User: Which surface of the target does this binder cover?

Expert: A mostly helical patch on a bacterial methyltransferase, where small nonpolar side chains lie among charged and polar ones. The structures and every change in binding discussed here are predictions, not measurements.

User: These are the sequences.

Target: MKPERKKLLEQLKKADLKADVPSVSEPNAEFLHNLVLSRQCTSGLEIGTAHAYSTIWLGDAFEKNGGHLTTIEHSPPSFNQAKVNLYRAKLEKSVTQHQGRAQKVIQSEFDSSTKYDFIFIDGIKKSTLEFFEIASPLLTLNGVIVIDDVLKFKSKMQSFYDWIENQSLWTYSIEKLDKDDGIMIVNRS

Starting minibinder, 66 residues: QNFFGLDPDERINLILLVVFMLRDIARVAARARRSGRSRSSRRREVDRAFDDFRESIVSFLEQYAQ

Predicted complex (target, then binder):
């Protein structure tokens, strides 16, 4: 992690708390960063930018791998705030932002050959199954899908849990690095 | 004296937000002028960009200003 980015992330975490904007916990963000590095991921997709806290963590890792991160945010104020934060992190060449609903952005702005070896789902928790259905066809053969908040918001994600438990194409594990929450890692079986 | 009760980091963030949003409005206006669209359609596109700017600034101030 570049020192300037680490300082900015500390400021951004304080700002997100002040603004009551949810963001990934620092232990989970460090886990995401290490996962991108250890798997040598080069093409990432994030659904749910918010103010770019996790986006900066991921963007730093993809930059180190010589790769690229695409991130999608539907809220204009969040999208524009994230743009400023990514500029201040000097990640504007390593991260591409899209504004809009994830399904529409993918349908209208991505071509059929676009694939990702790392997908991070961090949007509206009730829509987790929908996000998974939209994103999983974009995953490379050996890629990974990561989902935040899977213990804290399990009830809001019940449709996703019901689905993932009743199929054989995907396996998952949950890392509990934060006191109150877990991060799900989903691989092809 | 704090500008809108903002700390120095929040002030830098607000300045950049304004600069980027004004740049984006100028880009939208330039593209709309080069399109084959009607004058009213071009105006609505530019007006939407201004609405997004206003919403973003209001949201920032509601979140961070004292």
């Amino acid at each position: 992690m570049k020192p300037e980015r680490k300082k900015l992330l500390e400021q951004l975490k304080k700002a997100d708390l002040k603004a009551d904007v949810p963001s990934v916990s620092e232990p989970n963000a460090e886990f995401l960063h290490n996962l991108v590095l250890s798997r040598q991921c080069t093409s990432g997709l994030e659904i749910g930018t918010a103010h770019a806290y996790s986006t900066i963590w991921l963007g730093d890792a993809f930059e180190k791998n010589g790769g690229h991160l695409t991130t999608i945010e539907h809220s204009p104020p969040s999208f524009n705030q994230a743009k400023v934060n990514l500029y201040r992190a000097k990640l504007e060449k390593s991260v591409t932002q899209h504004q809009g609903r994830a399904q529409k952005v993918i349908q209208s702005e991505f071509d059929s050959s676009t694939k990702y070896d790392f997908i991070f789902i961090d949007g509206i928790k009730k829509s987790t199954l929908e996000f998974f259905e939209i994103a999983s066809p974009l995953l490379t053969l050996n890629g990974v899908i990561v989902i935040d908040d899977v213990l804290k918001f399990k009830s809001k994600m019940q449709s996703f849990y019901d689905w993932i438990e009743n199929q054989s194409l995907w396996t998952y594990s949950i890392e509990k690095l934060d006191k109150d929450d877990g991060i799900m890692i989903v691989n092809r079986s | 004296q704090n500008f809108f009760g903002l700390d120095p980091d929040e002030r830098i963030n607000l300045i950049l937000l304004v600069v980027f949003m004004l740049r984006d409005i100028a880009r939208v206006a330039a593209r709309a002028r080069r399109s084959g669209r009607s004058r009213s359609s071009r105006r609505r596109e530019v007006d939407r960009a201004f609405d997004d700017f206003r919403e973003s600034i209001v949201s920032f101030l509601e979140q961070y200003a004292q």

How do they meet?

Expert: The binder's first helix lays L16, L17, F20 and M21 along the target stretch from N80 to R88. Binder D9, E10 and D24 form salt bridges with target R88, K18 and K83, respectively. The second helix reaches target P77, N80, Q81, A15 and A19.

User: Say we engineer N13→H into the binder's first helix. Gain, loss, or no real change?

Expert: A predicted loss. N13 hydrogen-bonds to target Q81 and N85, whereas histidine only rests against V84. Binder Q63 picks up a bond to Q81, but that apparently doesn't replace the amide's two links.

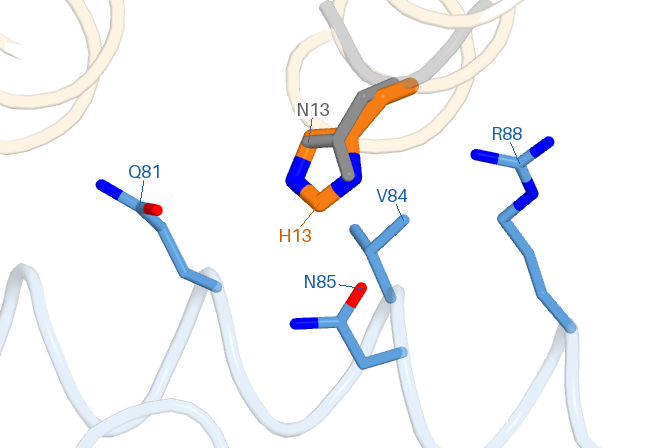
N13→H beside target Q81, V84, N85 and R88, with the old side chain gray, the new one orange and target residues blue. These views use one predicted model apiece and draw its polar contacts as dashes; the text counts only contacts that most of the models share.

User: Do E10→D and Y64→F together leave affinity intact?

Expert: No, predicted affinity drops. The shorter aspartate loses the salt bridge to target K18. On the second helix, phenylalanine gives up tyrosine's packing on target A15 and A19 and only grazes K18. Either edit could be responsible.

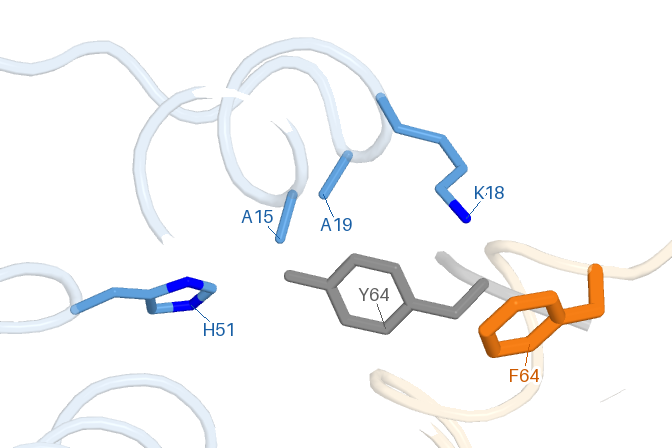
Y64→F near target A15, K18, A19 and H51.

User: Tell me if N13→D compromises binding.

Expert: Yes, in the prediction it does. Aspartate touches target V84 and gains a salt bridge with R88, but loses the bonds to Q81 and N85. Both replacements suggest that this spot suits a small amide, which can donate as well as accept hydrogen bonds.

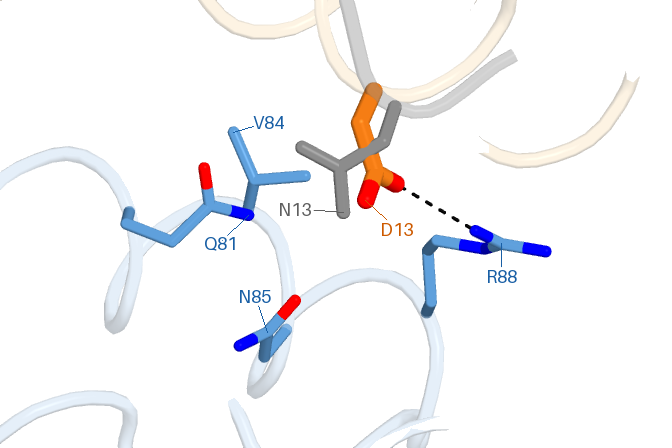
N13→D among target Q81, V84, N85 and R88.

User: Should E55→W go into the affinity-maturation round?

Expert: Yes, it is predicted to boost binding. On the second helix, E55 touches only target P77, while tryptophan covers both P76 and P77. Proline rings stack well against aromatics, which probably outweighs the lost hydrogen bond from binder S56 to target N80. This mutant becomes the best design so far, and edits now build on it.

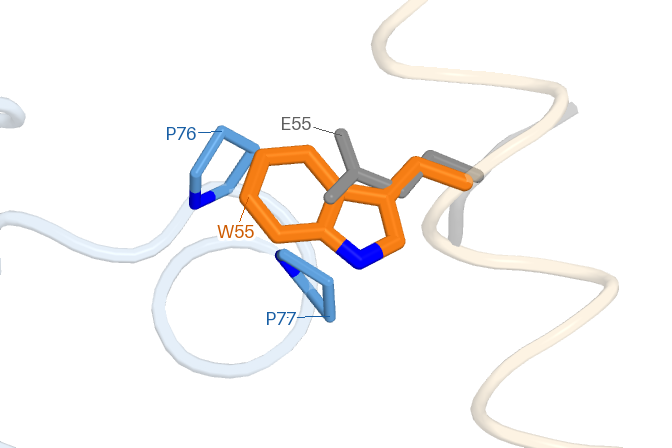
E55→W against target P76 and P77.

User: Give me a call on E10→K: keep, cut, or indifferent?

Expert: Indifferent; computed binding is flat. The salt bridge to target K18 disappears, lysine just brushes A15, and binder N13 loses its bond to N85. Tolerating a charge reversal suggests that the bridge contributes little. E10 stays.

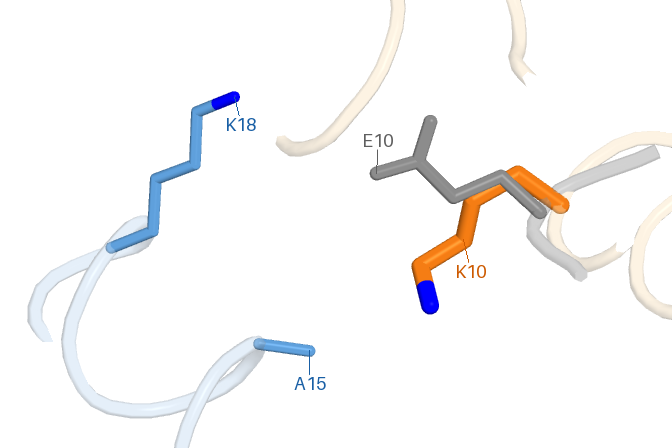
E10→K near target A15 and K18.

User: Real talk, is S56→E bad news for binding?

Expert: Yes, predicted binding suffers badly. The serine only skims target P76, P77 and N80. Glutamate presses against P77 and N80 and hydrogen-bonds to N80, but binder W55 comes off both prolines and D52 comes off P76. The longer, charged side chain seems to disrupt its neighbors' packing.

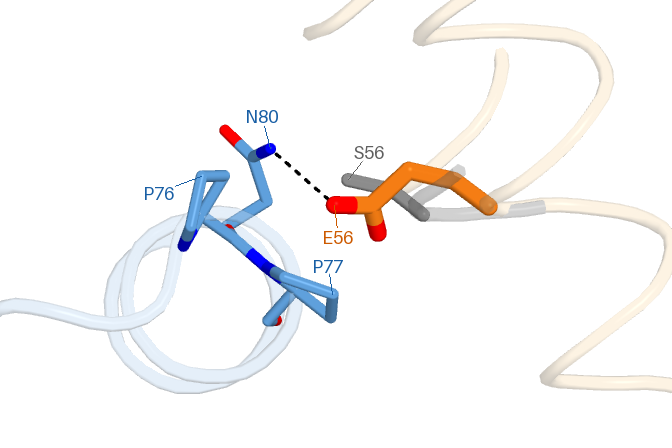
S56→E beside target P76, P77 and N80.

User: Say we put M21→A into the first helix. Gain, loss, or no real change?

Expert: No real change is expected. Alanine gives up methionine's contact with target N80. Binder S56 regains its bond to N80, while N13 loses its bond to N85. The methionine looks dispensable, but removing it earns nothing, so it stays.

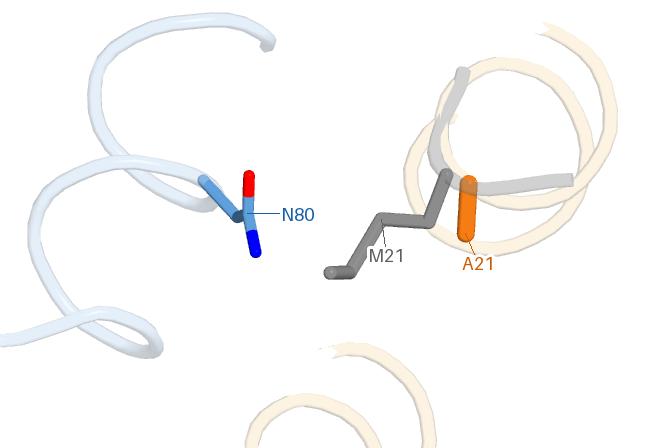
M21→A near target N80.

User: Does pairing D9→E with M21→A leave affinity intact?

Expert: Yes, modelled affinity holds. Glutamate keeps aspartate's salt bridge to target R88, and the other contacts shift as they do with M21→A alone. Either acid apparently reaches the flexible arginine. Neither edit is carried forward.

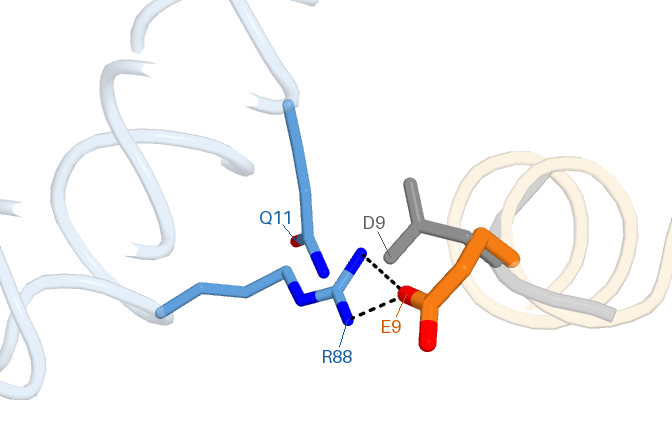
D9→E near target Q11 and R88.

User: Tell me if L17→Y compromises binding.

Expert: Yes, severely, according to the prediction. L17 sits against target N80 and V84. Tyrosine keeps both, adds Q81 and hydrogen-bonds to the backbone of P77. Binder S56 gains contacts too, while N13 loses its bond to N85. These contacts don't explain so large a drop; the rigid ring may be too bulky for the middle of the interface.

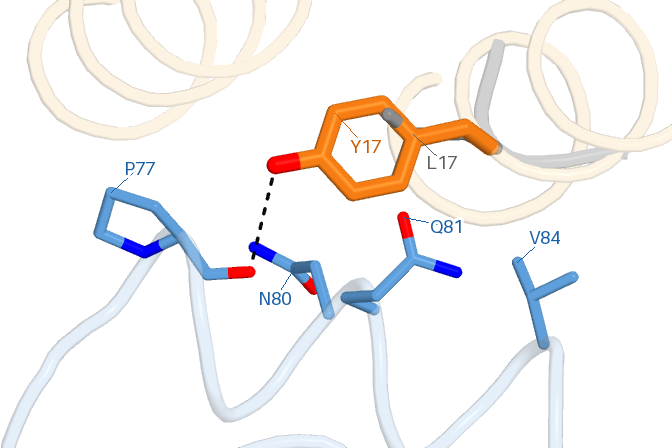
L17→Y among target P77, N80, Q81 and V84.

User: Should I12→Q with M21→S go into the maturation round?

Expert: No, the pair is predicted to undermine binding. Glutamine, like isoleucine, only grazes target R88, and serine loses methionine's contact with N80. The contacts offer little explanation, since alanine sheds that same contact harmlessly. Making these positions polar may be the cost, but the two edits can't be separated.

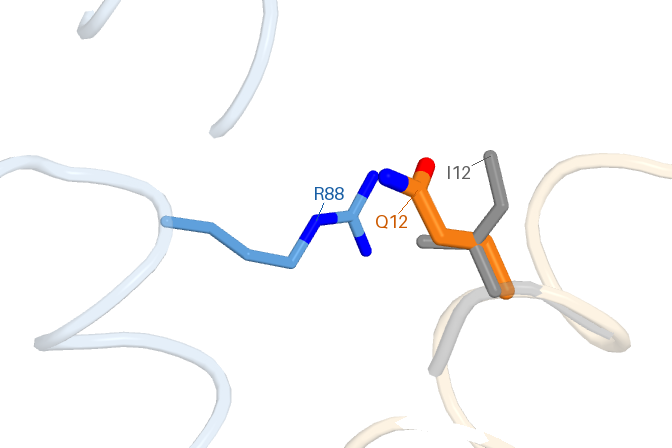
I12→Q beside target R88.

User: Your call on E10→V plus L17→M: keep, cut, or indifferent?

Expert: Indifferent; predicted binding stays about level. Valine drops the bridge to target K18, again suggesting it is minor. Methionine keeps leucine's contacts with N80 and V84 and adds Q81, perhaps flexing to fit where tyrosine cannot. Nearby, binder D9 gains a bond to Q11 and N13 loses one to Q81. The best design so far is unchanged.

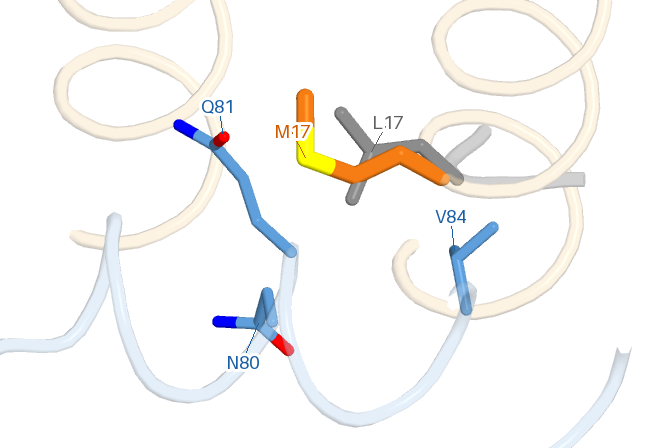
L17→M against target N80, Q81 and V84.

User: Is D52→W on the second helix bad news for binding?

Expert: Yes, computed binding suffers. Aspartate already touches target P76; tryptophan keeps that contact and also reaches Q99. The added contact doesn't account for a decline, but it shows that another aromatic beside the prolines needn't repeat the benefit of W55.

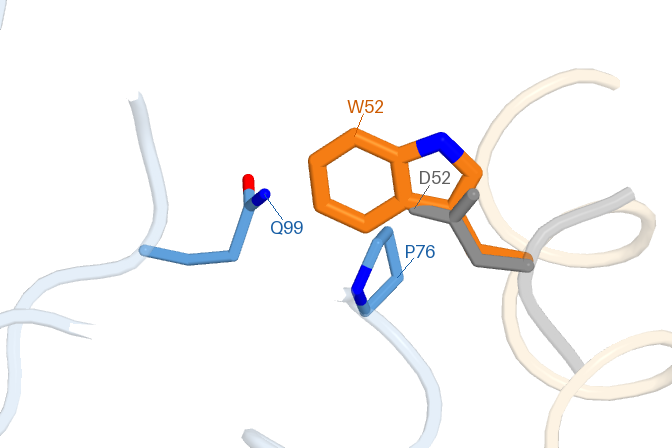
D52→W near target P76 and Q99.

User: Say we engineer in Y64→D. Gain, loss, or no real change?

Expert: A loss, as modelled. Tyrosine lies across target A15, K18 and A19, and aspartate trades all that packing for a salt bridge to K18. An exposed ion pair probably can't make up for uncovering the two alanines.

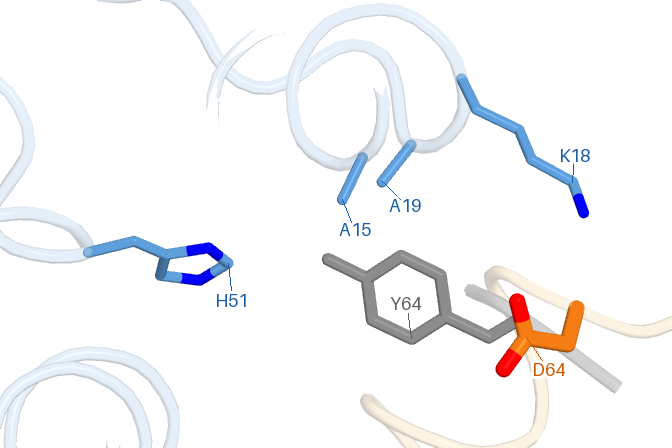
Y64→D near target A15, K18, A19 and H51.

User: Do D9→Y and F60→V together leave affinity intact?

Expert: No, expected affinity falls. Tyrosine replaces the salt bridge to target R88 with packing on L8, Q11 and R88 and a backbone hydrogen bond to R88. Valine, like phenylalanine, only skims Q81, and binder Y64 slips off A15. Tyrosine's bulk or the smaller valine could have shifted the helices, but neither is tested alone.

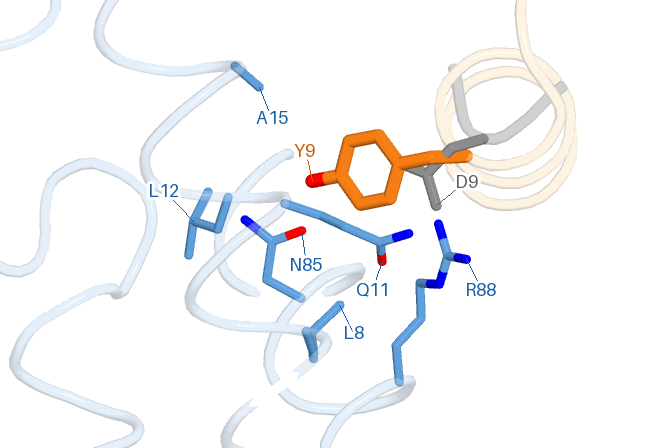
D9→Y among target L8, Q11, L12, A15, N85 and R88.

User: Tell me if D9→H with M21→L compromises binding.

Expert: It doesn't; it strengthens predicted binding. In place of the salt bridge, histidine hydrogen-bonds to target Q11 and R88 and rests on Q11. Leucine keeps methionine's contact with N80. Binder I12 settles against R88, and N13 swaps its bond to Q81 for one to R88 while touching V84. That polar network may explain the gain, though the credit belongs to the pair. Both edits are kept.

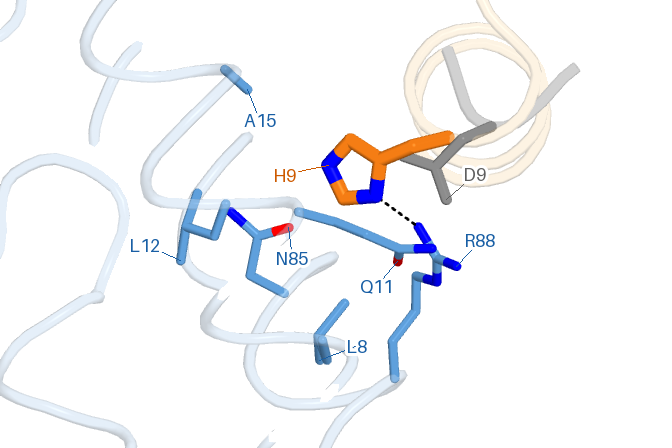
D9→H among target L8, Q11, L12, A15, N85 and R88.

User: Which design comes out best overall?

Expert: That last mutant, carrying D9→H, M21→L and E55→W. It is predicted to bind better than the start, with a confidently modelled interface.

Final sequence: QNFFGLDPHERINLILLVVFLLRDIARVAARARRSGRSRSSRRREVDRAFDDFRWSIVSFLEQYAQ

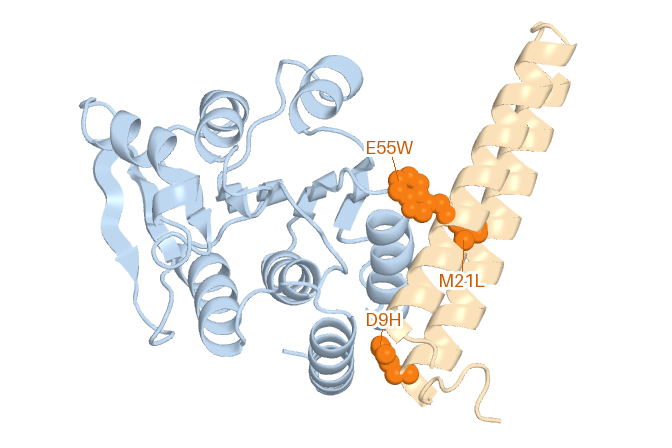
The whole final complex, with the target pale blue, the binder pale orange and the side chains that differ from the start as orange spheres.

User: So what does this target want from a binder?

Expert: The predictions favor a nonpolar core over target V84 and Y87. Binder L16 and F20 supply it, with D24 pairing with target K83 alongside, though none of those three is varied here. Binder position 17 suits leucine and appears to tolerate methionine. Aromatics suit two flanking spots: binder W55 over target P76 and P77, and binder Y64 over target A15, K18 and A19.

Around target Q11, Q81, N85 and R88, the predictions favor hydrogen bonding from binder N13 and, in combination with L21, from H9. Binder position 56 is best left as a small serine, while position 10 accepts varied side chains and position 21 tolerates alanine.

Above all, they argue against tyrosine at binder position 17 and glutamate at 56, and also against histidine or aspartate at 13, tryptophan at 52 and aspartate at 64. A new salt bridge or extra contact is a poor trade when it displaces packing or hydrogen bonds that already fit.